Q: What is the target, and where does the binder sit?

A: It is the protein component of ribonuclease P, the enzyme that trims transfer RNA precursors, from Bacteroidota. The site spans a helix, several strands and nearby loops, and the minibinder covers it with a four-stranded sheet. All structures and binding effects here are computed estimates, unconfirmed by experiment.

Q: These are the starting sequences.

Target: MKFDLKKSERIHHRDEIQMLFTKGKTFVDFPFRVIYLSVPKETEAVKIAVSIPKKKIKKAVDRNLLKRRTKEAYRLNKHSLKSAIAKQEFTLLIMFIFQSKEILPFMEIQDKINRILLRLEKLYGKTD

Binder: DEEELKLVYKKKLRNGDIEVELYVARYYDSELEAQMYLVIIIDIDEKGEFEIREHYEIPADDEEELREIIKKEEILKEFFD

Folding the sequences together gives this model.
């Protein structure tokens, strides 16, 4: 059963990762490092990936919980950004990399994700 | 305002049926006022789909210093021999 995101909304090809690391831009809004890049337009306006590293979060059950919380936070808050990018002639790739050693509650993750998405919307909605 | 990544190193290894790729990108972190390396390791399955295994953020003045720091990491040293 598909819970949070369609496969098409996820970054799933290694070429996408290579593009992110070759041409991407990055910033930190703790607990996330964000890597993002505009690429040639696809059907989906925005595609995401979430990384919860083993070095920070040792137990797999905790990593899966944080990944689910992050994906759910995105799913609930994605629509304004997706609408803004859909008007453009590109697709936006976004990678969220978790940096905390703590199992953060959903509401804190959602607040930070929403702030990140609003920041990205401002960057691409304001194309002087 | 945003820091641009520059890919400086990429390495492939195979672990059974899984392809493992390491990417190393350099950036300047203006808040820390330091040159940084972002290292990410991904597992790629037979269908070309990936999972992020690990990532590291390593301050280093250049790639020589980076390699010395990485050689102390057991998981990473296979990628830099």

The first design is Tyr27Phe/Ile40Tyr. Binder Tyr27 rests on target Thr26 and Arg33, hydrogen bonding to the arginine, and Ile40 touches target Phe21. Would the binder hold on more firmly?

A: No, it is predicted to hold about as firmly as before, so the start remains the running best. Phe27 keeps the packing without the hydrogen bond, while Tyr40 also reaches target Ile35 and Ile97. Gains and losses may cancel.

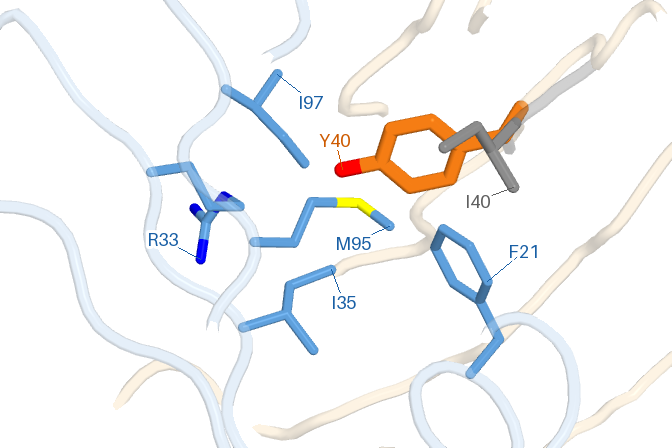
Ile40Tyr near target Phe21, Ile35 and Ile97, with the old side chain gray, the new one orange and target residues blue. These views use one predicted model apiece and draw its polar contacts as dashes; the description keeps to bonds found in a majority of the models.

Q: Binder Glu2 touches target Lys25, Tyr36 and Leu123 and pairs with Arg119; Leu38 meets target Phe21, Arg33 and Ile35. Does Glu2Lys/Leu38Trp bind more tightly or more loosely?

A: More loosely, by prediction. Lys2 finds no steady partner. Trp38 reaches target Ile97 but leaves Phe21, as does binder Leu7. Either the reversed charge or the bulky ring could be responsible.

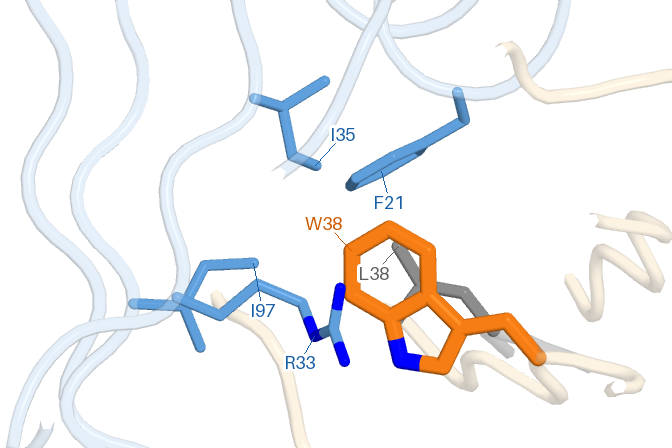
Leu38Trp with target Phe21, Arg33, Ile35 and Ile97.

Q: Binder Tyr23 lies against target Ile17, Gln18 and Phe21. Which way does Tyr23Leu move binding?

A: Downward, in the prediction. Leu23 touches only Phe21, and binder Ala25 loses that same ring. In this setting, the smaller side chain seems to cover the target helix less well.

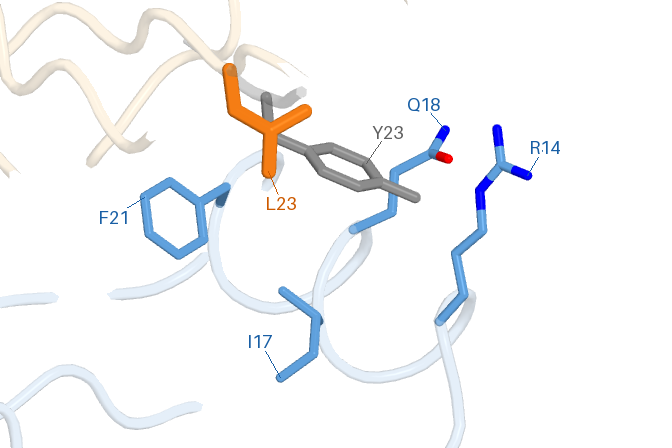
Tyr23Leu with target Ile17, Gln18 and Phe21.

Q: Binder Phe50 nestles among target Ile11, His12, His13 and Ile17. Would Phe50Trp give a firmer hold?

A: No, the computed hold is less firm. Trp50 keeps those neighbors, adds target Ala49 and hydrogen bonds to the backbone of Ile11 and His12. However, binder Glu2 and Leu5 lose contacts, so the larger ring may shift the binder's seating.

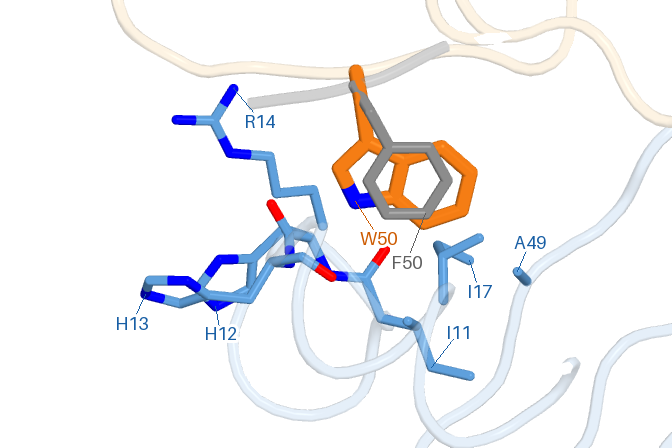
Phe50Trp with target Ile11, His12, His13, Ile17 and Ala49.

Q: Binder Glu3 makes a backbone hydrogen bond with target Thr26. Is Glu3Lys tighter or looser than the running best?

A: It is predicted to be looser. The backbone bond survives, though binder Glu2, Leu7 and Leu38 each lose a contact. Added positive charge may suit this lysine- and arginine-rich target poorly, but the local contacts don't explain the drop.

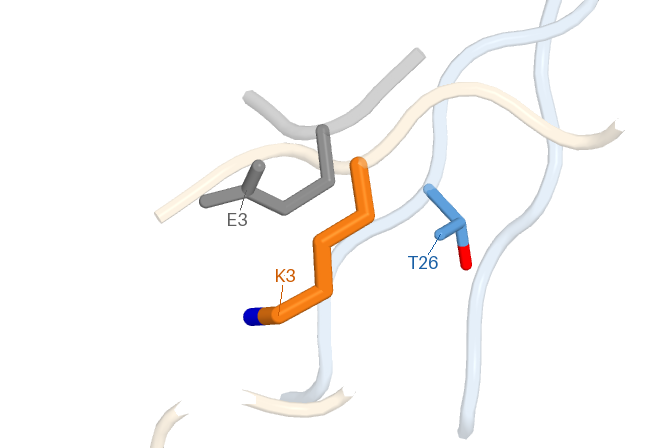
Glu3Lys beside target Thr26.

Q: Binder Glu49 forms a salt bridge with target Lys7. Glu57 forms one with target Arg33 and hydrogen bonds to Gln99. What does Glu49Tyr/Glu57Arg do to binding?

A: Predicted binding deteriorates. Tyr49 settles against target His12, while Arg57 loses both polar links and puts a positive charge beside Arg33. Repulsion is a plausible cause, though this design alone cannot separate the swaps.

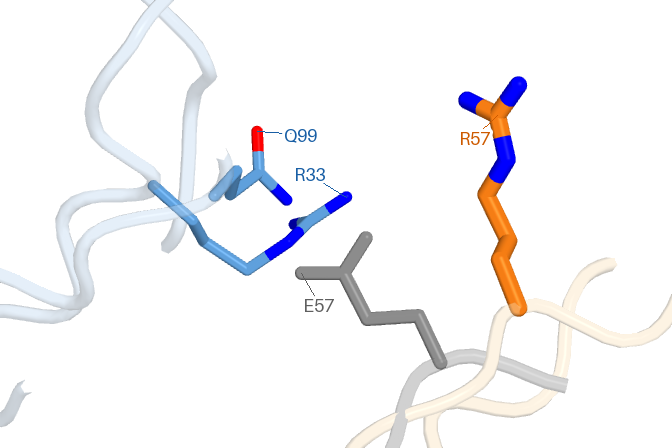
Glu57Arg with target Arg33 and Gln99.

Q: Binder His55 touches target Pro53 and Ile97. Would His55Thr hold more firmly?

A: No, about as firmly, according to the model. Thr55 keeps Ile97 and gives up Pro53, suggesting that the ring's contact with the proline is dispensable here. The swap is not kept.

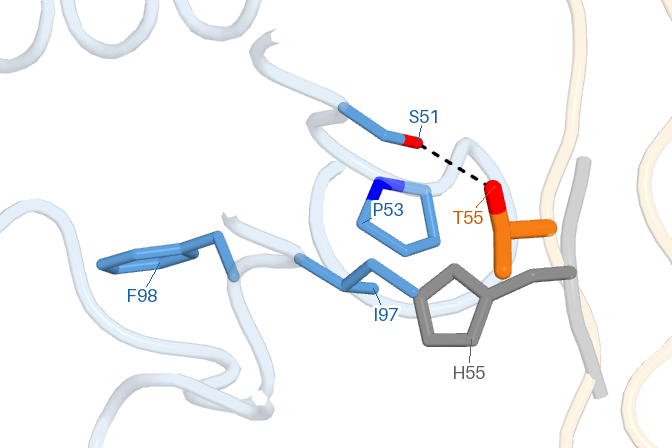
His55Thr with target Ser51, Pro53 and Ile97.

Q: Binder Arg53 only grazes target Pro53 and Lys54. Does Arg53Glu tighten or loosen binding?

A: Neither; it is predicted to bind about as well, and is left behind. Glu53 does form a salt bridge with Lys54, but such pairs often add little when water competes for both charges.

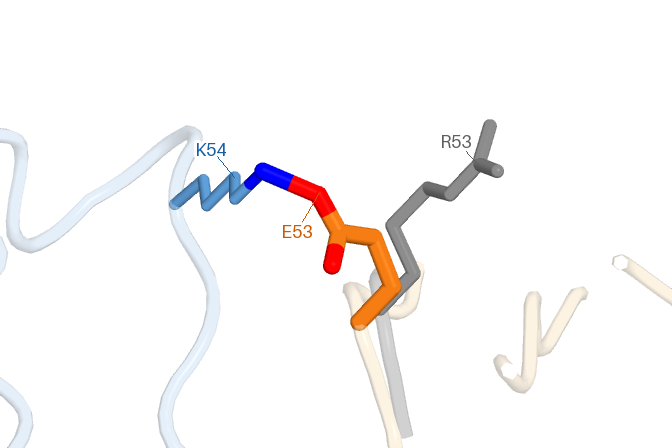
Arg53Glu beside target Lys54.

Q: Binder Ile44 leans on target Arg14. In which direction does Ile44Gln take binding?

A: Downward, as computed. Gln44 trades the packing for a hydrogen bond to Arg14, and binder Leu7 and Ala25 lose target Phe21. A nonpolar side chain probably suits the arginine's hydrocarbon stem better.

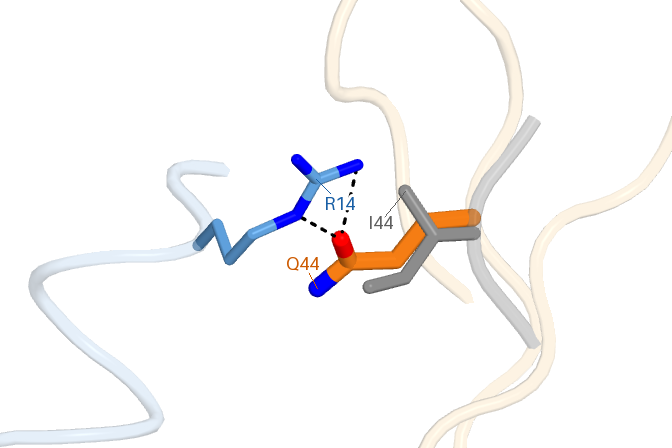
Ile44Gln beside target Arg14.

Q: Binder Tyr23 still covers target Ile17, Gln18 and Phe21, and His55 meets Pro53 and Ile97. Would Tyr23Leu/His55Asn grip more firmly?

A: No, the predicted grip is weaker. Leu23 keeps Gln18 and Phe21 but misses Ile17, and Asn55 exchanges its packing for a hydrogen bond to target Ser51. Tyr23Leu already lowers the prediction alone, so the asparagine's share is unclear.

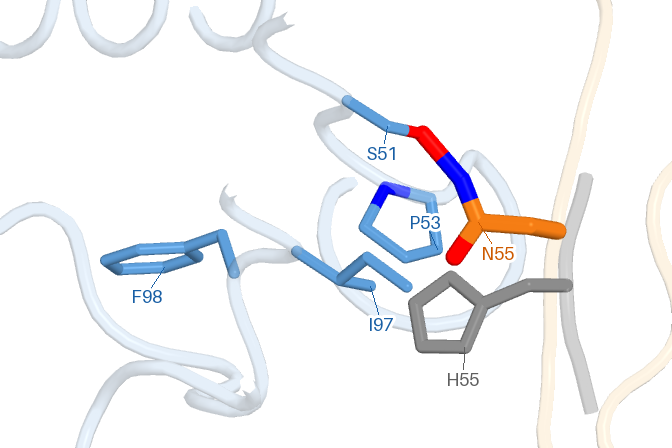
His55Asn with target Ser51, Pro53 and Ile97.

Q: Take Glu49Tyr by itself, replacing the binder glutamate that pairs with target Lys7. Is that tighter or looser?

A: Tighter in the prediction, and it becomes the running best. Tyr49 lies against target His12 and His13, while binder Lys47 and Gly48 gain backbone hydrogen bonds to target His13 and Arg14. The ring appears to seat this stretch against the target, outweighing the lost salt bridge. That also points to Glu57Arg as the liability in the earlier pair.

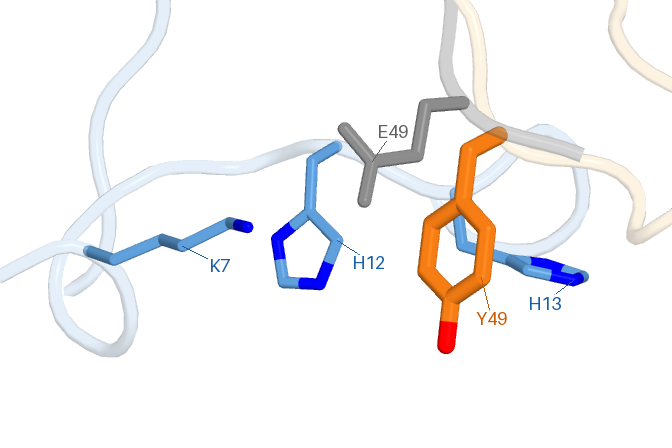
Glu49Tyr with target Lys7, His12 and His13.

Q: In this running best, binder Leu38 contacts target Phe21, Ile35 and Ile97. Which way does binding go with Leu38Ile?

A: Sharply downward, in the model. Ile38 retains only Phe21, and the new backbone bonds from binder Lys47 and Gly48 disappear. Isoleucine is the same size as leucine but branches nearer the backbone, so this hydrophobic patch seems sensitive to shape.

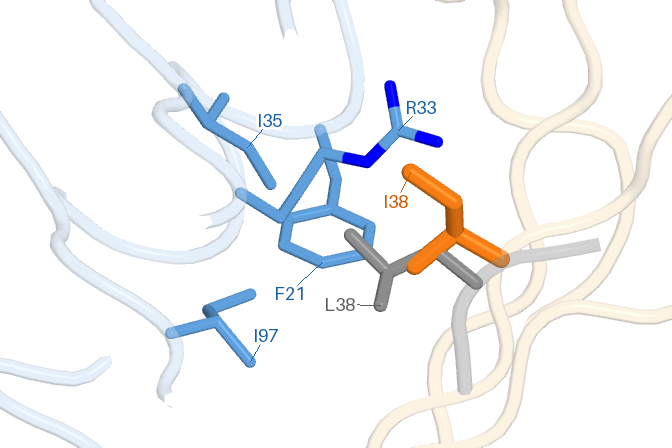
Leu38Ile with target Phe21, Ile35 and Ile97.

Q: Binder Gly48 hydrogen bonds to target Arg14, backbone to backbone. Would Gly48Asp hold more firmly?

A: No, it is expected to hold less firmly. Asp48 only brushes target His12, His13 and Arg14, and both that bond and the one from binder Lys47 are lost. Glycine probably allows a close approach or backbone shape that aspartate cannot match, despite its complementary charge.

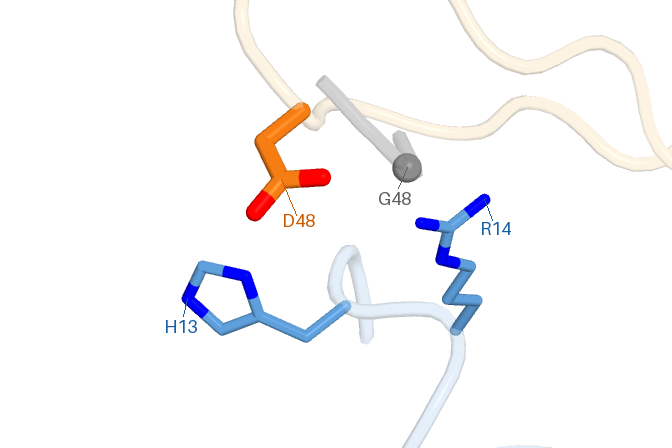
Gly48Asp with target His13 and Arg14.

Q: Binder Glu2 now just pairs with target Arg119, and Asp61 has no steady target contact. Does Glu2Val/Asp61Lys bind more tightly or more loosely?

A: More tightly, by prediction, and both swaps join the running best. Val2 rests on target Lys25, Lys61 still has no steady partner, and binder Glu19 regains a salt bridge with target Arg14. The valine's packing may help, but neither swap is tested alone, so neither gets the credit.

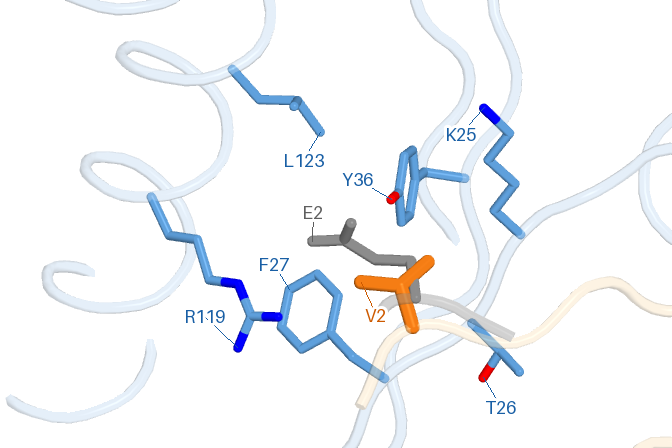
Glu2Val with target Lys25, Tyr36 and Arg119.

Q: On this background, binder Tyr23 again touches target Ile17, Gln18 and Phe21. What direction does Tyr23Leu take?

A: Upward: predicted binding improves, making this the running best. Leu23 now touches both Ile17 and Phe21, whereas it misses Ile17 in both earlier designs. The intervening swaps may position the binder so that leucine fits this nonpolar pair. A swap's value can depend on the rest of the sequence.

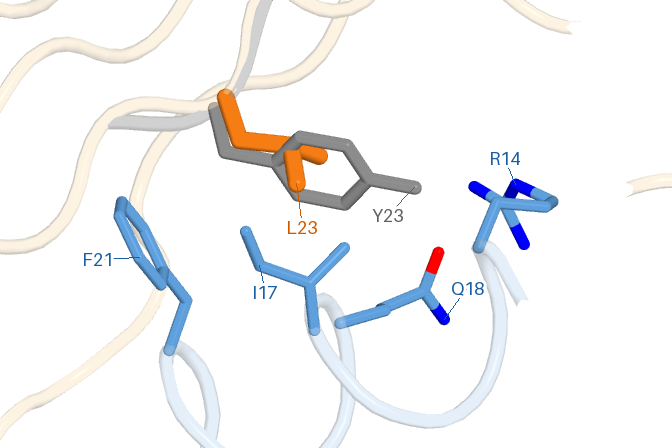
Tyr23Leu with target Arg14, Ile17, Gln18 and Phe21.

Q: Binder Asp29 forms a salt bridge with target Arg33, and Ile52 touches target Ser51. Would Asp29Trp/Ile52Met hold more firmly?

A: No, the predicted hold is far weaker. Trp29 has no lasting contact, while Met52 keeps Ser51 and adds target Met95. Binder Leu23 also slips off target Ile17. Losing a partner for Arg33 may matter, but the methionine could contribute too.

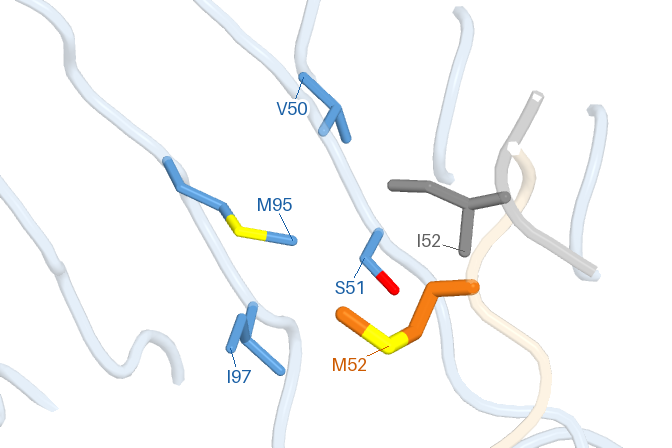
Ile52Met with target Ser51 and Met95.

Q: Binder Glu3 bonds to the backbone of target Thr26, and Leu38 now sits on target Phe21 and Ile97. Is Glu3Tyr/Leu38Ile tighter or looser?

A: The model has it looser. Tyr3 keeps the backbone bond, but Ile38 trades Ile97 for target Arg33, and binder Glu21 and Asp29 lose their salt bridges. This fits the earlier Leu38Ile result, though the tyrosine's own effect is unknown.

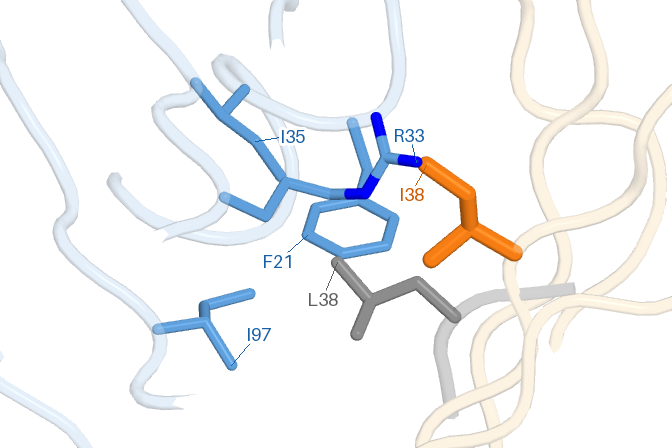
Leu38Ile with target Phe21, Arg33, Ile35 and Ile97.

Q: Binder Lys6 skims target Phe21 and Thr22, and Ile44 lies on target Arg14. Which way does Lys6Glu/Ile44Val shift binding?

A: There is no clear predicted shift, so the running best stands. Glu6 stays at the margin, and Val44 still rests on Arg14. Unlike glutamine, valine preserves the nonpolar contact, which may be why it is tolerated.

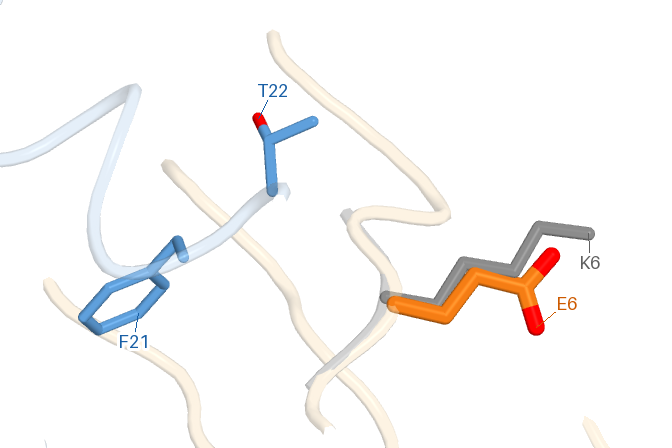
Lys6Glu with target Phe21 and Thr22.

Q: Which design is best overall?

A: The one carrying Glu2Val/Tyr23Leu/Glu49Tyr/Asp61Lys. It is predicted to bind far better than the start, with a confidently modelled interface.

Final binder: DVEELKLVYKKKLRNGDIEVELLVARYYDSELEAQMYLVIIIDIDEKGYFEIREHYEIPAKDEEELREIIKKEEILKEFFD

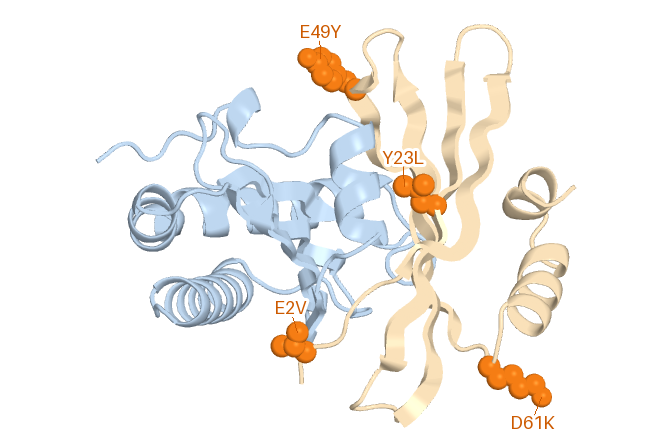
The whole final complex, with the target pale blue, the binder pale orange and side chains that differ from the start as orange spheres.

Q: What does this target want from a binder?

A: The predictions favor a closely fitted nonpolar cover for target Phe21 and Ile17. Binder Leu5, Leu7, Leu23, Ala25, Leu38 and Ile40 surround Phe21, with Leu23 also reaching Ile17. Position 38 does best as leucine, while leucine at 23 helps only once the other retained swaps are present.

Along target His12, His13 and Arg14, they favor binder tyrosine at 49, phenylalanine at 50, glycine at 48 and a nonpolar residue such as isoleucine or valine at 44. They also favor keeping binder Asp29 and Glu57 as acidic partners for target Arg33. Backbone hydrogen bonds from binder positions 3, 5 and 7 fasten another edge.

The swaps they disfavor are isoleucine at 38, tryptophan at 50, aspartate at 48, glutamine at 44, lysine at 3 and probably arginine at 57. An extra hydrogen bond or salt bridge is not enough to raise predicted binding, particularly when existing packing is disturbed.